# A nanobody interface on thioredoxin domain-containing protein 17

## The starting interface

The target is thioredoxin domain-containing protein 17 from *Trichoplax*, and the binder is a nanobody of 121 residues. Both chains are numbered sequentially from the first residue shown. The structures, and the direction in which each mutation shifts binding, are computed predictions that no experiment has tested.

Target sequence: MARLAVVGLKELLQVIAENKSRYTTIFVKYYGDYDDHGLSWCPDCVKAEPIIDKIFSELKDNVLLVSCAVGDRPKWKDQENEFRKHEIIQLKSIPTLIEWGTVRYFT

Starting binder sequence: QVQLVESGGGLVQAGGSLRLSCAASGFTISLYPVAWYRQAPGKEREWVAAITISGEVTRYADSVKGRFTISRDNAKNTVYLQMNSLKPEDTAVYYCNVRTYTPDGSLYDYWGQGTQVTVSA

Folding the sequences together gives this model.
Amino acid sequence: MARLAVVGLKELLQVIAENKSRYTTIFVKYYGDYDDHGLSWCPDCVKAEPIIDKIFSELKDNVLLVSCAVGDRPKWKDQENEFRKHEIIQLKSIPTLIEWGTVRYFT
Amino acid sequence: QVQLVESGGGLVQAGGSLRLSCAASGFTISLYPVAWYRQAPGKEREWVAAITISGEVTRYADSVKGRFTISRDNAKNTVYLQMNSLKPEDTAVYYCNVRTYTPDGSLYDYWGQGTQVTVSA
């Protein structure tokens, strides 16, 4: 079981490029940034976090989970957010769990 | 009965180490992010370190980076603060905190009673 945490689109794309040959499957969890206390500003993301952790802990070792912070609340509410605007990602909501390179979504 | 109990404090010489524990009872600490704070006499409580629910992200105040490590042991329902290379300015009461959302969406903080750390020159 492998996990990485990144902040923003640049880090996400870099980590995926560096790891795509090492793992059969890469999942991305998009969520609202953590504050200094380690709590996401997004209550739905907080509720989902232990559920996702349990599901992922049951997956095989050839799977990578990348946890990607999409911004604080103002940045996420801005329709110009880089994840909302991205030609392929086109993120509509958080939390979102998706298999990278597919249109397969998990809730 | 919900409790957070800090322990592991004490008197230590500068350069020494201590490991603080924050043990939860009456609730499952693995469902929450946890932070350590400290308060020196006559000063306001200051944030020290935090760990996310999953443990995949840890954060530290600049004054403790490289010396302190936060970790969690969910099987023991406990979070730790390993403090190395202690300095007299680390002298304070150390508190653990659990933060979460209430059902109406407001923030809720739950605090332990604190454990004293005293670092002598």

In the modelled complex, the binder sits over a target loop running from Tyr34 to Trp41 and over the helical residues that follow it. His37 of the target lies near the centre, touched by the binder's Ala35, Tyr37, Ala50 and Arg99. To one side, Tyr101 in CDR3 packs on the target's Leu39, Pro43 and Val46. To the other, CDR2 reaches the target's Glu49 through Ile53 and Ser54, and its Glu56 forms salt bridges with the target's Arg3 and Lys29. In CDR1, Leu31 rests on the target's Pro50 and Pro33 on its Gly38 and Leu39.

## CDR2 and CDR3 around His37

The first mutant carries Ala50Gln. Binding of this binder to the target, given Ala50Gln, is predicted to drop relative to the starting design, which remains the running best. Ala50, in CDR2, packs on the target's His37. Gln50 touches more, packing on Asp36, His37 and Gly38 and hydrogen-bonding to the backbone of Gly38. The added contacts do not pay off in the prediction, perhaps because the longer side chain crowds a tight part of the interface.

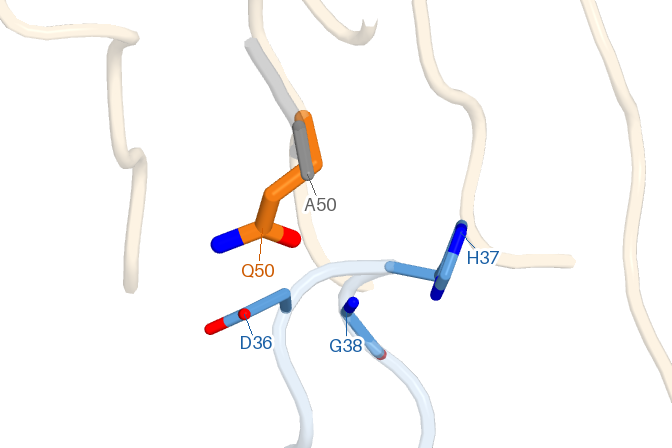
Close-up of Ala50Gln, with the old side chain in gray, the new one in orange and target residues Asp36, His37 and Gly38 in blue. The close-ups each come from a single predicted structure, whose polar contacts are dashed; the description keeps to bonds found in a majority of the models.

The next mutant carries Arg99Leu. With this mutation the binder is predicted to bind the target far more loosely than the running best, and it is not kept. Arg99, in CDR3, hydrogen-bonds to the target's His37 and packs on His37 and Leu39. No reliable pose is predicted for the mutant, so its own contacts cannot be read. Leucine can still offer a nonpolar surface, but it has neither the charge nor the hydrogen-bonding ability of arginine, which is a likely reason for the loss.

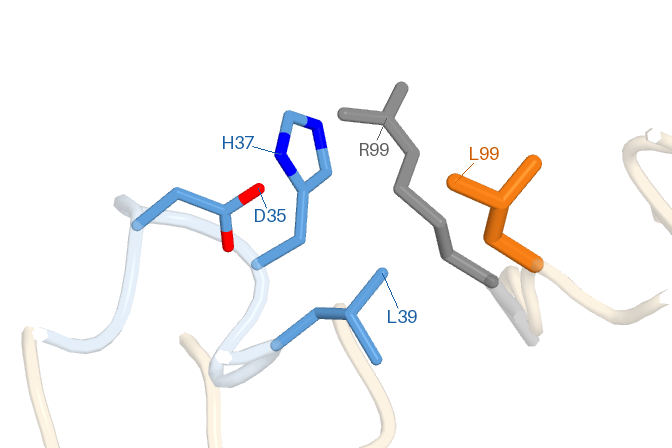
Close-up of Arg99Leu laid onto the earlier design's pose, with target residues Asp35, His37 and Leu39.

Thr52Leu follows, in the middle of CDR2. In this binder, Thr52Leu greatly reduces predicted binding, and the running best is unchanged. Thr52 packs on the target's Tyr34 and Gly38. The leucine mutant also lacks a trustworthy pose. Leucine is larger than threonine and has no hydroxyl group, so it may fit poorly in the space between these two residues.

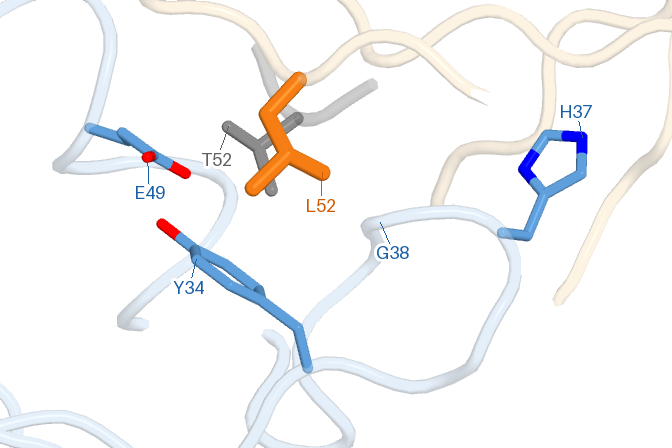
Close-up of Thr52Leu, with target residues Tyr34, His37, Gly38 and Glu49.

The next mutant returns to position 50 with Ala50Gly. Binding of this binder to the target, given Ala50Gly, is predicted to rise, and the mutant becomes the running best. The packing of Ala50 on the target's His37 shrinks to a slight contact of Gly50 with Asp36 and His37. Elsewhere, the binder's Ile53 now also packs on the target's Pro50. Glycine may help by leaving more room here, which agrees with the poorer prediction for the bulkier Gln50.

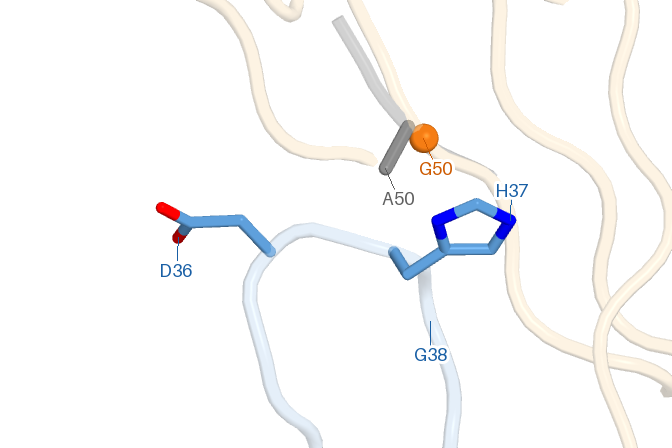
Close-up of Ala50Gly, with target residues Asp36, His37 and Gly38.

A double mutant, Ile51Pro/Arg99Tyr, is built on this Gly50 binder. The pair is predicted to make it bind the target far more loosely than the running best, and neither mutation is carried forward. Ile51, in CDR2, makes only slight contact with the target's His37 and Gly38, whereas Arg99 packs on His37 and Leu39. Neither new residue can be placed with confidence. The two effects cannot be separated, although tyrosine, like the leucine tried earlier, lacks arginine's positive charge.

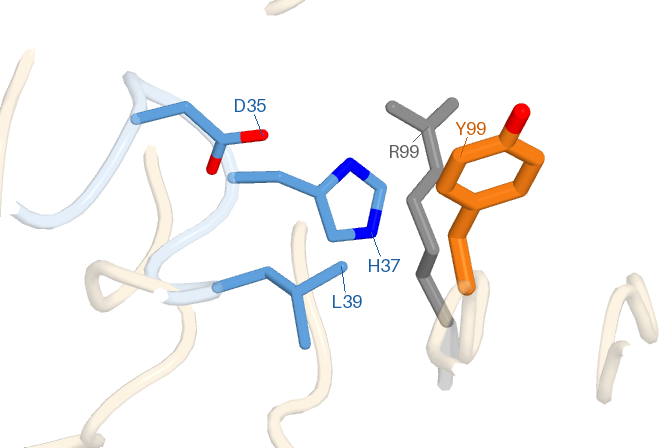
Close-up of Arg99Tyr laid onto the earlier design's pose, with target residues Asp35, His37 and Leu39.

## Along CDR3

Pro103Gln lies further along CDR3. In this binder, Pro103Gln is not predicted to alter binding appreciably, and the running best stays as it is. Neither Pro103 nor Gln103 has a lasting contact with the target. The swap of a rigid residue for a polar one therefore probably takes place outside the working interface.

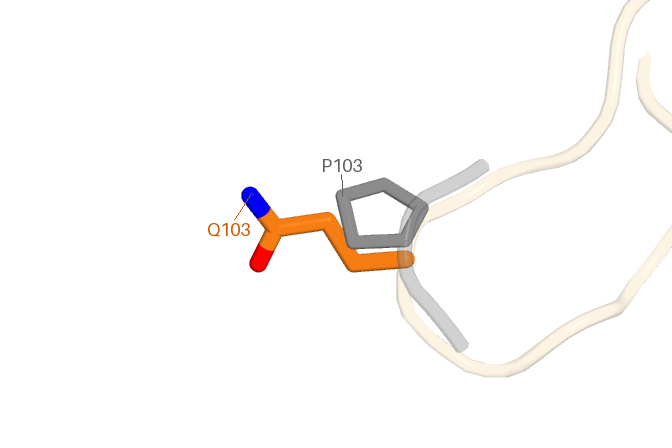
Close-up of Pro103Gln, with no target residue close enough to be drawn.

The next mutant combines Thr100Ser/Tyr101Asn. Binding of this binder to the target, given both mutations, is predicted to drop below the running best, so they are set aside. Residue 100 grazes the target's Leu39 and Val46 before and after the change. Tyr101 packs on the target's Leu39, Pro43 and Val46 and hydrogen-bonds to the backbone of Ser40 and Trp41, while Asn101 keeps only the packing on Pro43. The small, polar asparagine probably gives up too much surface, though the pair was not tested apart.

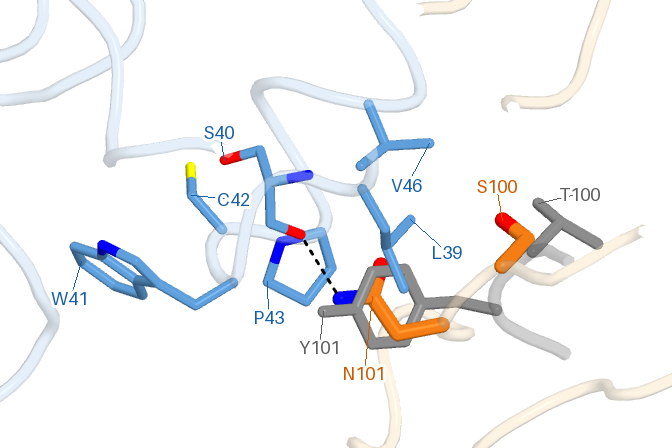
Close-up of Tyr101Asn and Thr100Ser, with target residues Leu39, Ser40, Trp41, Cys42, Pro43 and Val46.

Tyr101Arg is then tried alone. With this mutation the binder is predicted to bind the target more loosely than the running best, which keeps Tyr101. Arg101 packs on the target's Leu39, Trp41 and Pro43 and hydrogen-bonds to the backbone of Ser40, but the contact with Val46 and the hydrogen bond to the backbone of Trp41 are gone. The binder's Asn97 also stops packing on His37. Against this, the binder's Ser54, Glu56 and Arg99 gain contacts with the target's Asp53, Tyr34 and His37 respectively. With gains and losses this mixed, the contacts do not explain the result.

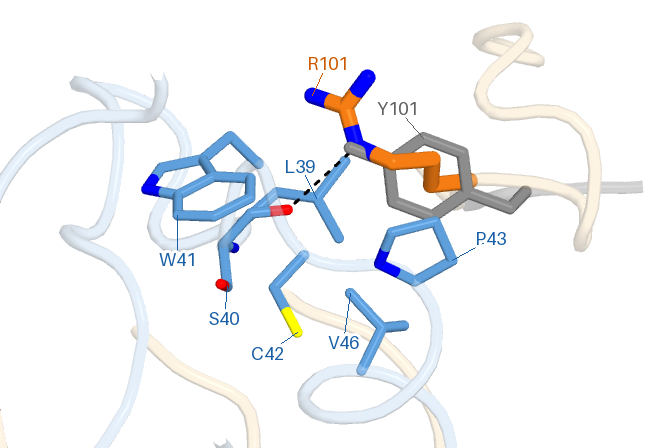
Close-up of Tyr101Arg, with target residues Leu39, Ser40, Trp41, Cys42, Pro43 and Val46.

## CDR1 and the floor of CDR2

The next mutant, Pro33Lys/Arg59Asp, joins a CDR1 change to one at the end of CDR2. In this binder, the pair greatly reduces predicted binding, and neither mutation is kept. Pro33 packs on the target's Gly38 and Leu39; Arg59 hydrogen-bonds to the backbone of Tyr34 and forms a salt bridge with Asp36. The mutant has no dependable pose. Asp59 would place a negative charge where Arg59 had paired with the target's negative Asp36, a plausible source of trouble, but the share due to Lys33 is unknown.

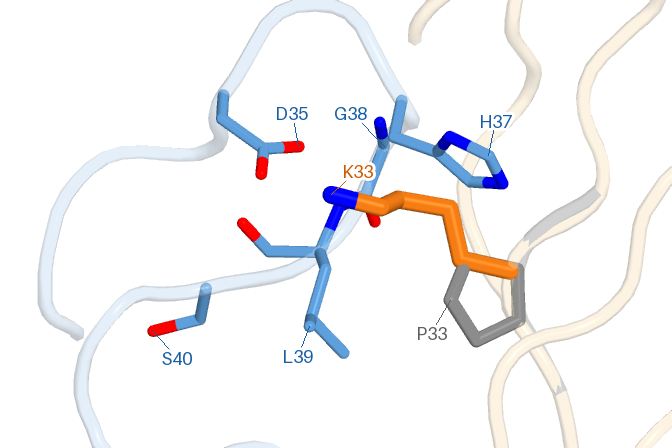
Close-up of Pro33Lys laid onto the earlier design's pose, with target residues Asp35, His37, Gly38, Leu39 and Ser40.

Pro33Ala tests a small residue at the same CDR1 position. Binding of this binder to the target, given Pro33Ala, is predicted to rise, and the running best now carries Ala33 with Gly50. Ala33 keeps the packing on the target's Gly38 and Leu39, adds packing on His37, and makes a hydrogen bond to His37 through its own backbone. Alanine's backbone is less constrained than proline's, which may let the loop settle closer to His37.

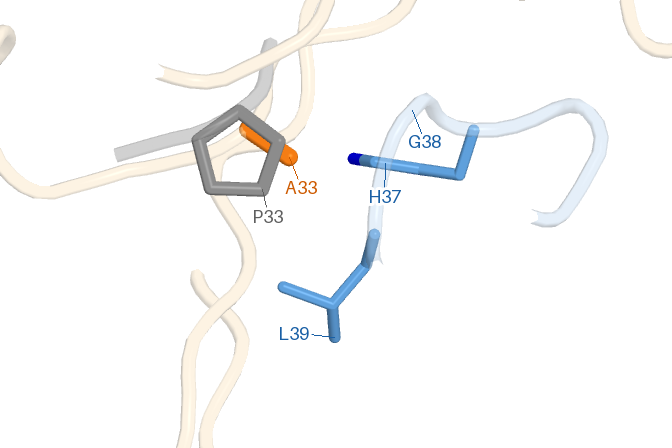
Close-up of Pro33Ala, with target residues His37, Gly38 and Leu39.

Gly50Tyr puts a large aromatic residue at position 50. With this mutation the binder is predicted to bind the target more loosely than the running best, and Gly50 is retained. Tyr50 packs on the target's Tyr34, Asp36, His37 and Gly38, far more than glycine touches. The binder's Arg99 also gains a salt bridge with Asp35 and a hydrogen bond to His37, and its Ser54 packs on Glu49, while Asn97 loses its backbone hydrogen bond to His37. As with Gln50, sheer size is the likely problem.

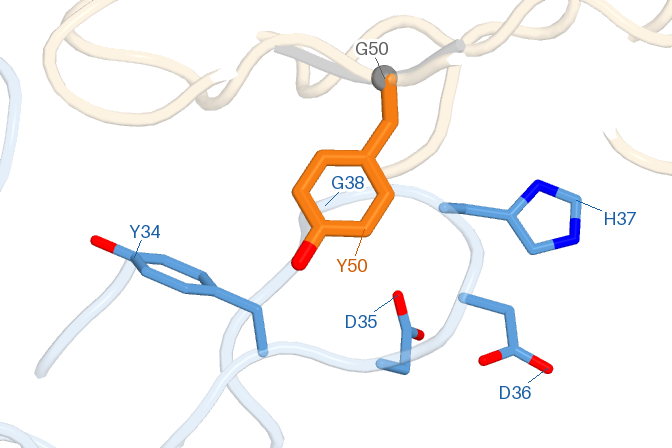
Close-up of Gly50Tyr, with target residues Tyr34, Asp35, Asp36, His37 and Gly38.

Ile53Pro changes the part of CDR2 that faces the target's helical residues. In this binder, Ile53Pro reduces predicted binding, and Ile53 stays. Ile53 packs on the target's Glu49 and Pro50, whereas Pro53 packs on Glu49 alone. The lost nonpolar contact with Pro50 offers a simple explanation.

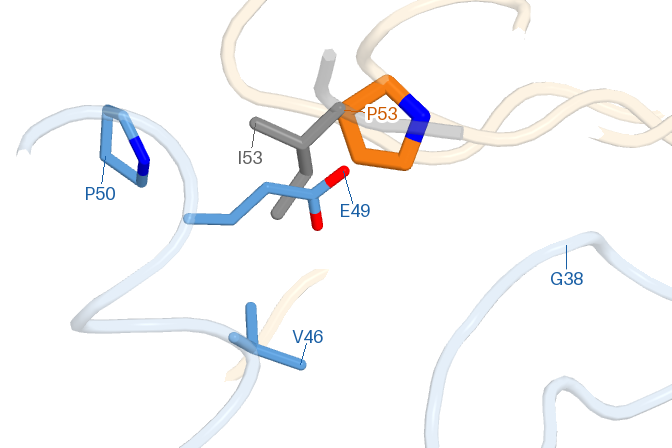
Close-up of Ile53Pro, with target residues Gly38, Val46, Glu49 and Pro50.

Thr52Leu is now repeated in the binder that holds Ala33 and Gly50. Binding of this binder to the target, given Thr52Leu, is predicted to fall far below the running best, so Thr52 remains. Threonine still packs on the target's Tyr34 and Gly38 in this background, and the leucine mutant again yields no pose worth interpreting. The extra room at positions 33 and 50 evidently does not make leucine acceptable in the model.

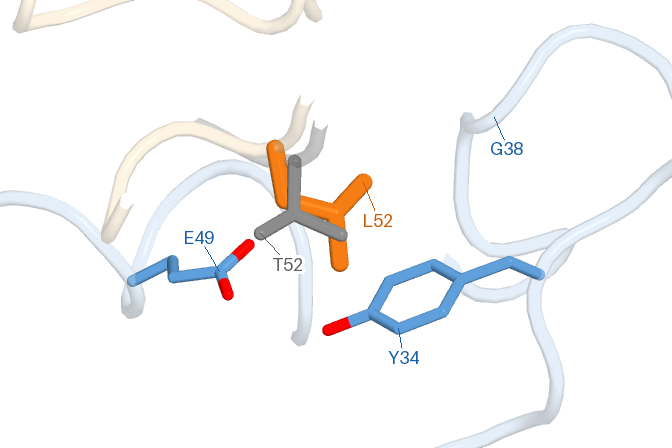
Close-up of Thr52Leu in the newer background, with target residues Tyr34, Gly38 and Glu49.

## The two flanks and the CDR3 tip

The next mutant, Arg59Thr/Tyr101Arg, changes both flanks at once. With the pair, the binder is predicted to bind the target more tightly than the running best, and both mutations are carried forward. Arg59 gives up its salt bridge with the target's Asp36 and its hydrogen bond to the backbone of Tyr34; Thr59 hydrogen-bonds to the backbone of Asp36 instead. Arg101 hydrogen-bonds to the backbone of Ser40 and packs on Trp41, Pro43 and Val46. The binder's Ser54 also gains packing on Glu49 and Asp53, and its Glu56 on Tyr34. Tyr101Arg alone was unfavorable in the earlier Pro33 background, so the gain may depend on Thr59, on Ala33 or on both; the contacts do not decide.

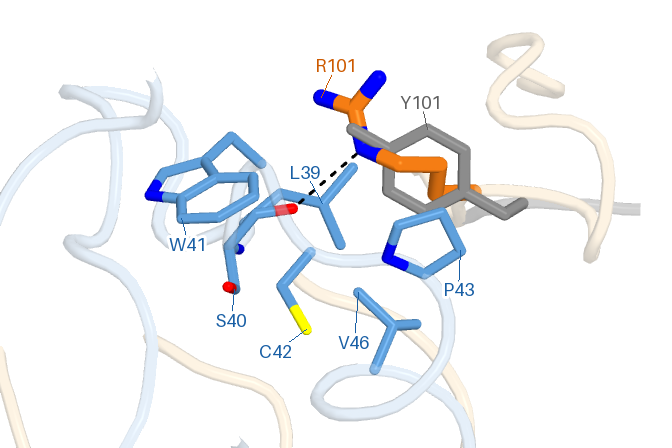
Close-up of Tyr101Arg, with target residues Leu39, Ser40, Trp41, Cys42, Pro43 and Val46.

Thr52Ser/Glu56Asp shortens two CDR2 side chains together. In this binder, the pair greatly reduces predicted binding, and the running best is unchanged. Glu56 forms a salt bridge with the target's Lys29, hydrogen-bonds to Tyr34 and Ser67, and packs on Tyr34. In the mutant the binder adopts a different pose: Ser52 only grazes the target's Gly101 and Val103, and Asp56 has no lasting contact. Aspartate keeps the charge but is shorter, so reach may matter, though the two mutations cannot be judged separately.

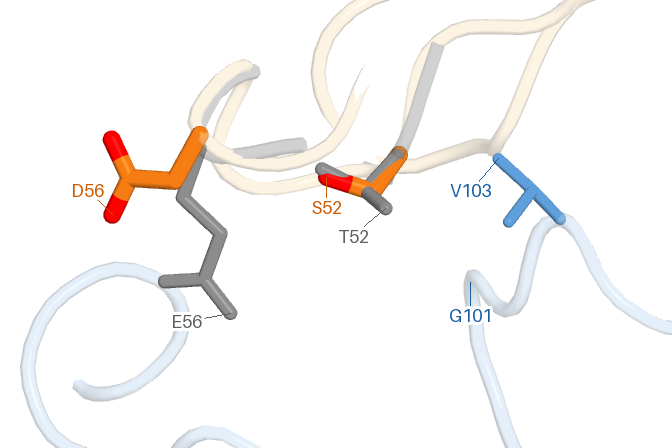
Close-up of Glu56Asp and Thr52Ser, with the old binder laid onto the new pose and target residues Gly101 and Val103.

Gly105Asp places a negative charge near the end of CDR3. Binding of this binder to the target, given Gly105Asp, is predicted to stay about level with the running best, and Gly105 is kept. Gly105 scarcely meets the target's Pro43; Asp105 packs on it and forms a salt bridge with Arg73. Meanwhile the binder's Arg101 gains a hydrogen bond to the backbone of Trp41, loses its packing on Val46 and comes close to the like-charged Arg73. These changes may roughly cancel.

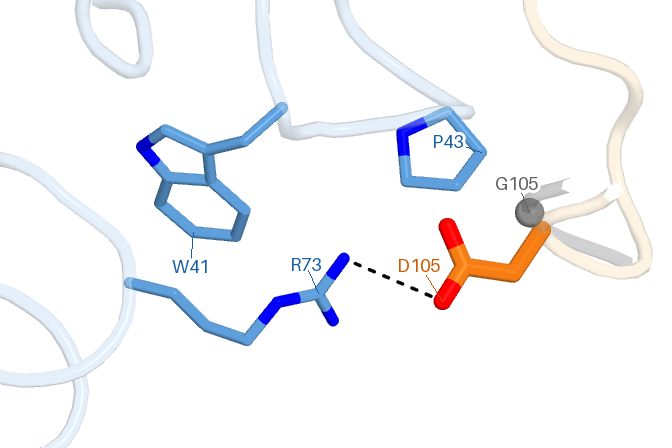
Close-up of Gly105Asp, with target residues Trp41, Pro43 and Arg73.

The overall best design therefore carries Pro33Ala, Ala50Gly, Arg59Thr and Tyr101Arg, and is predicted to bind far better than the starting design.

Final binder sequence: QVQLVESGGGLVQAGGSLRLSCAASGFTISLYAVAWYRQAPGKEREWVAGITISGEVTTYADSVKGRFTISRDNAKNTVYLQMNSLKPEDTAVYYCNVRTRTPDGSLYDYWGQGTQVTVSA

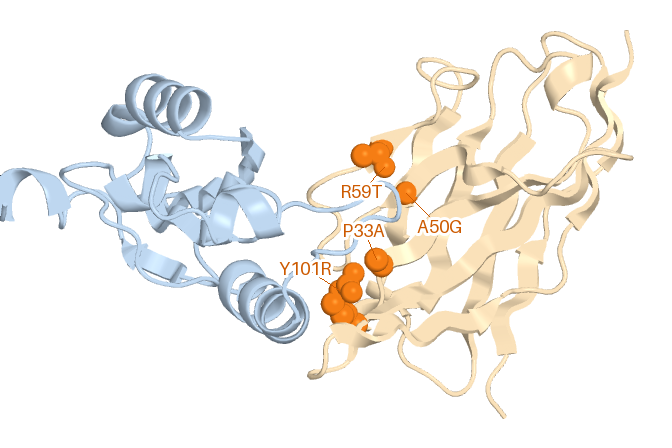
The whole final complex, with the target in pale blue, the binder in pale orange and the side chains that differ from the start as orange spheres.

## What this target wants from a binder

The predictions favor a binder that fits closely around the target's His37. Position 50 should be very small: glycine is preferred to alanine, and glutamine and tyrosine both do worse despite touching more of the target. Position 33 favors alanine over proline, while lysine there was tried only alongside Arg59Asp. Position 99 appears to need arginine, since leucine alone is strongly unfavorable; tyrosine also fails, but together with Ile51Pro.

In CDR2, threonine suits position 52, where leucine fails in two backgrounds, and isoleucine at position 53 supplies nonpolar contact with the target's Pro50. Glutamate at position 56 pairs with the target's Lys29 and is best kept, although its shortening was tested only with Thr52Ser.

Position 101 depends on its surroundings. It calls for a side chain long enough to reach the target's Ser40 to Val46 region, and arginine is favored only in the combination with Thr59 and Ala33. Threonine at position 59 shares that uncertainty, and aspartate there, near the target's Asp36, is a doubtful choice. Positions 103 and 105 tolerate the changes tried and offer little predicted gain. The broader lesson is that added contacts are no guarantee of better predicted binding: fit around His37 seems to count for more.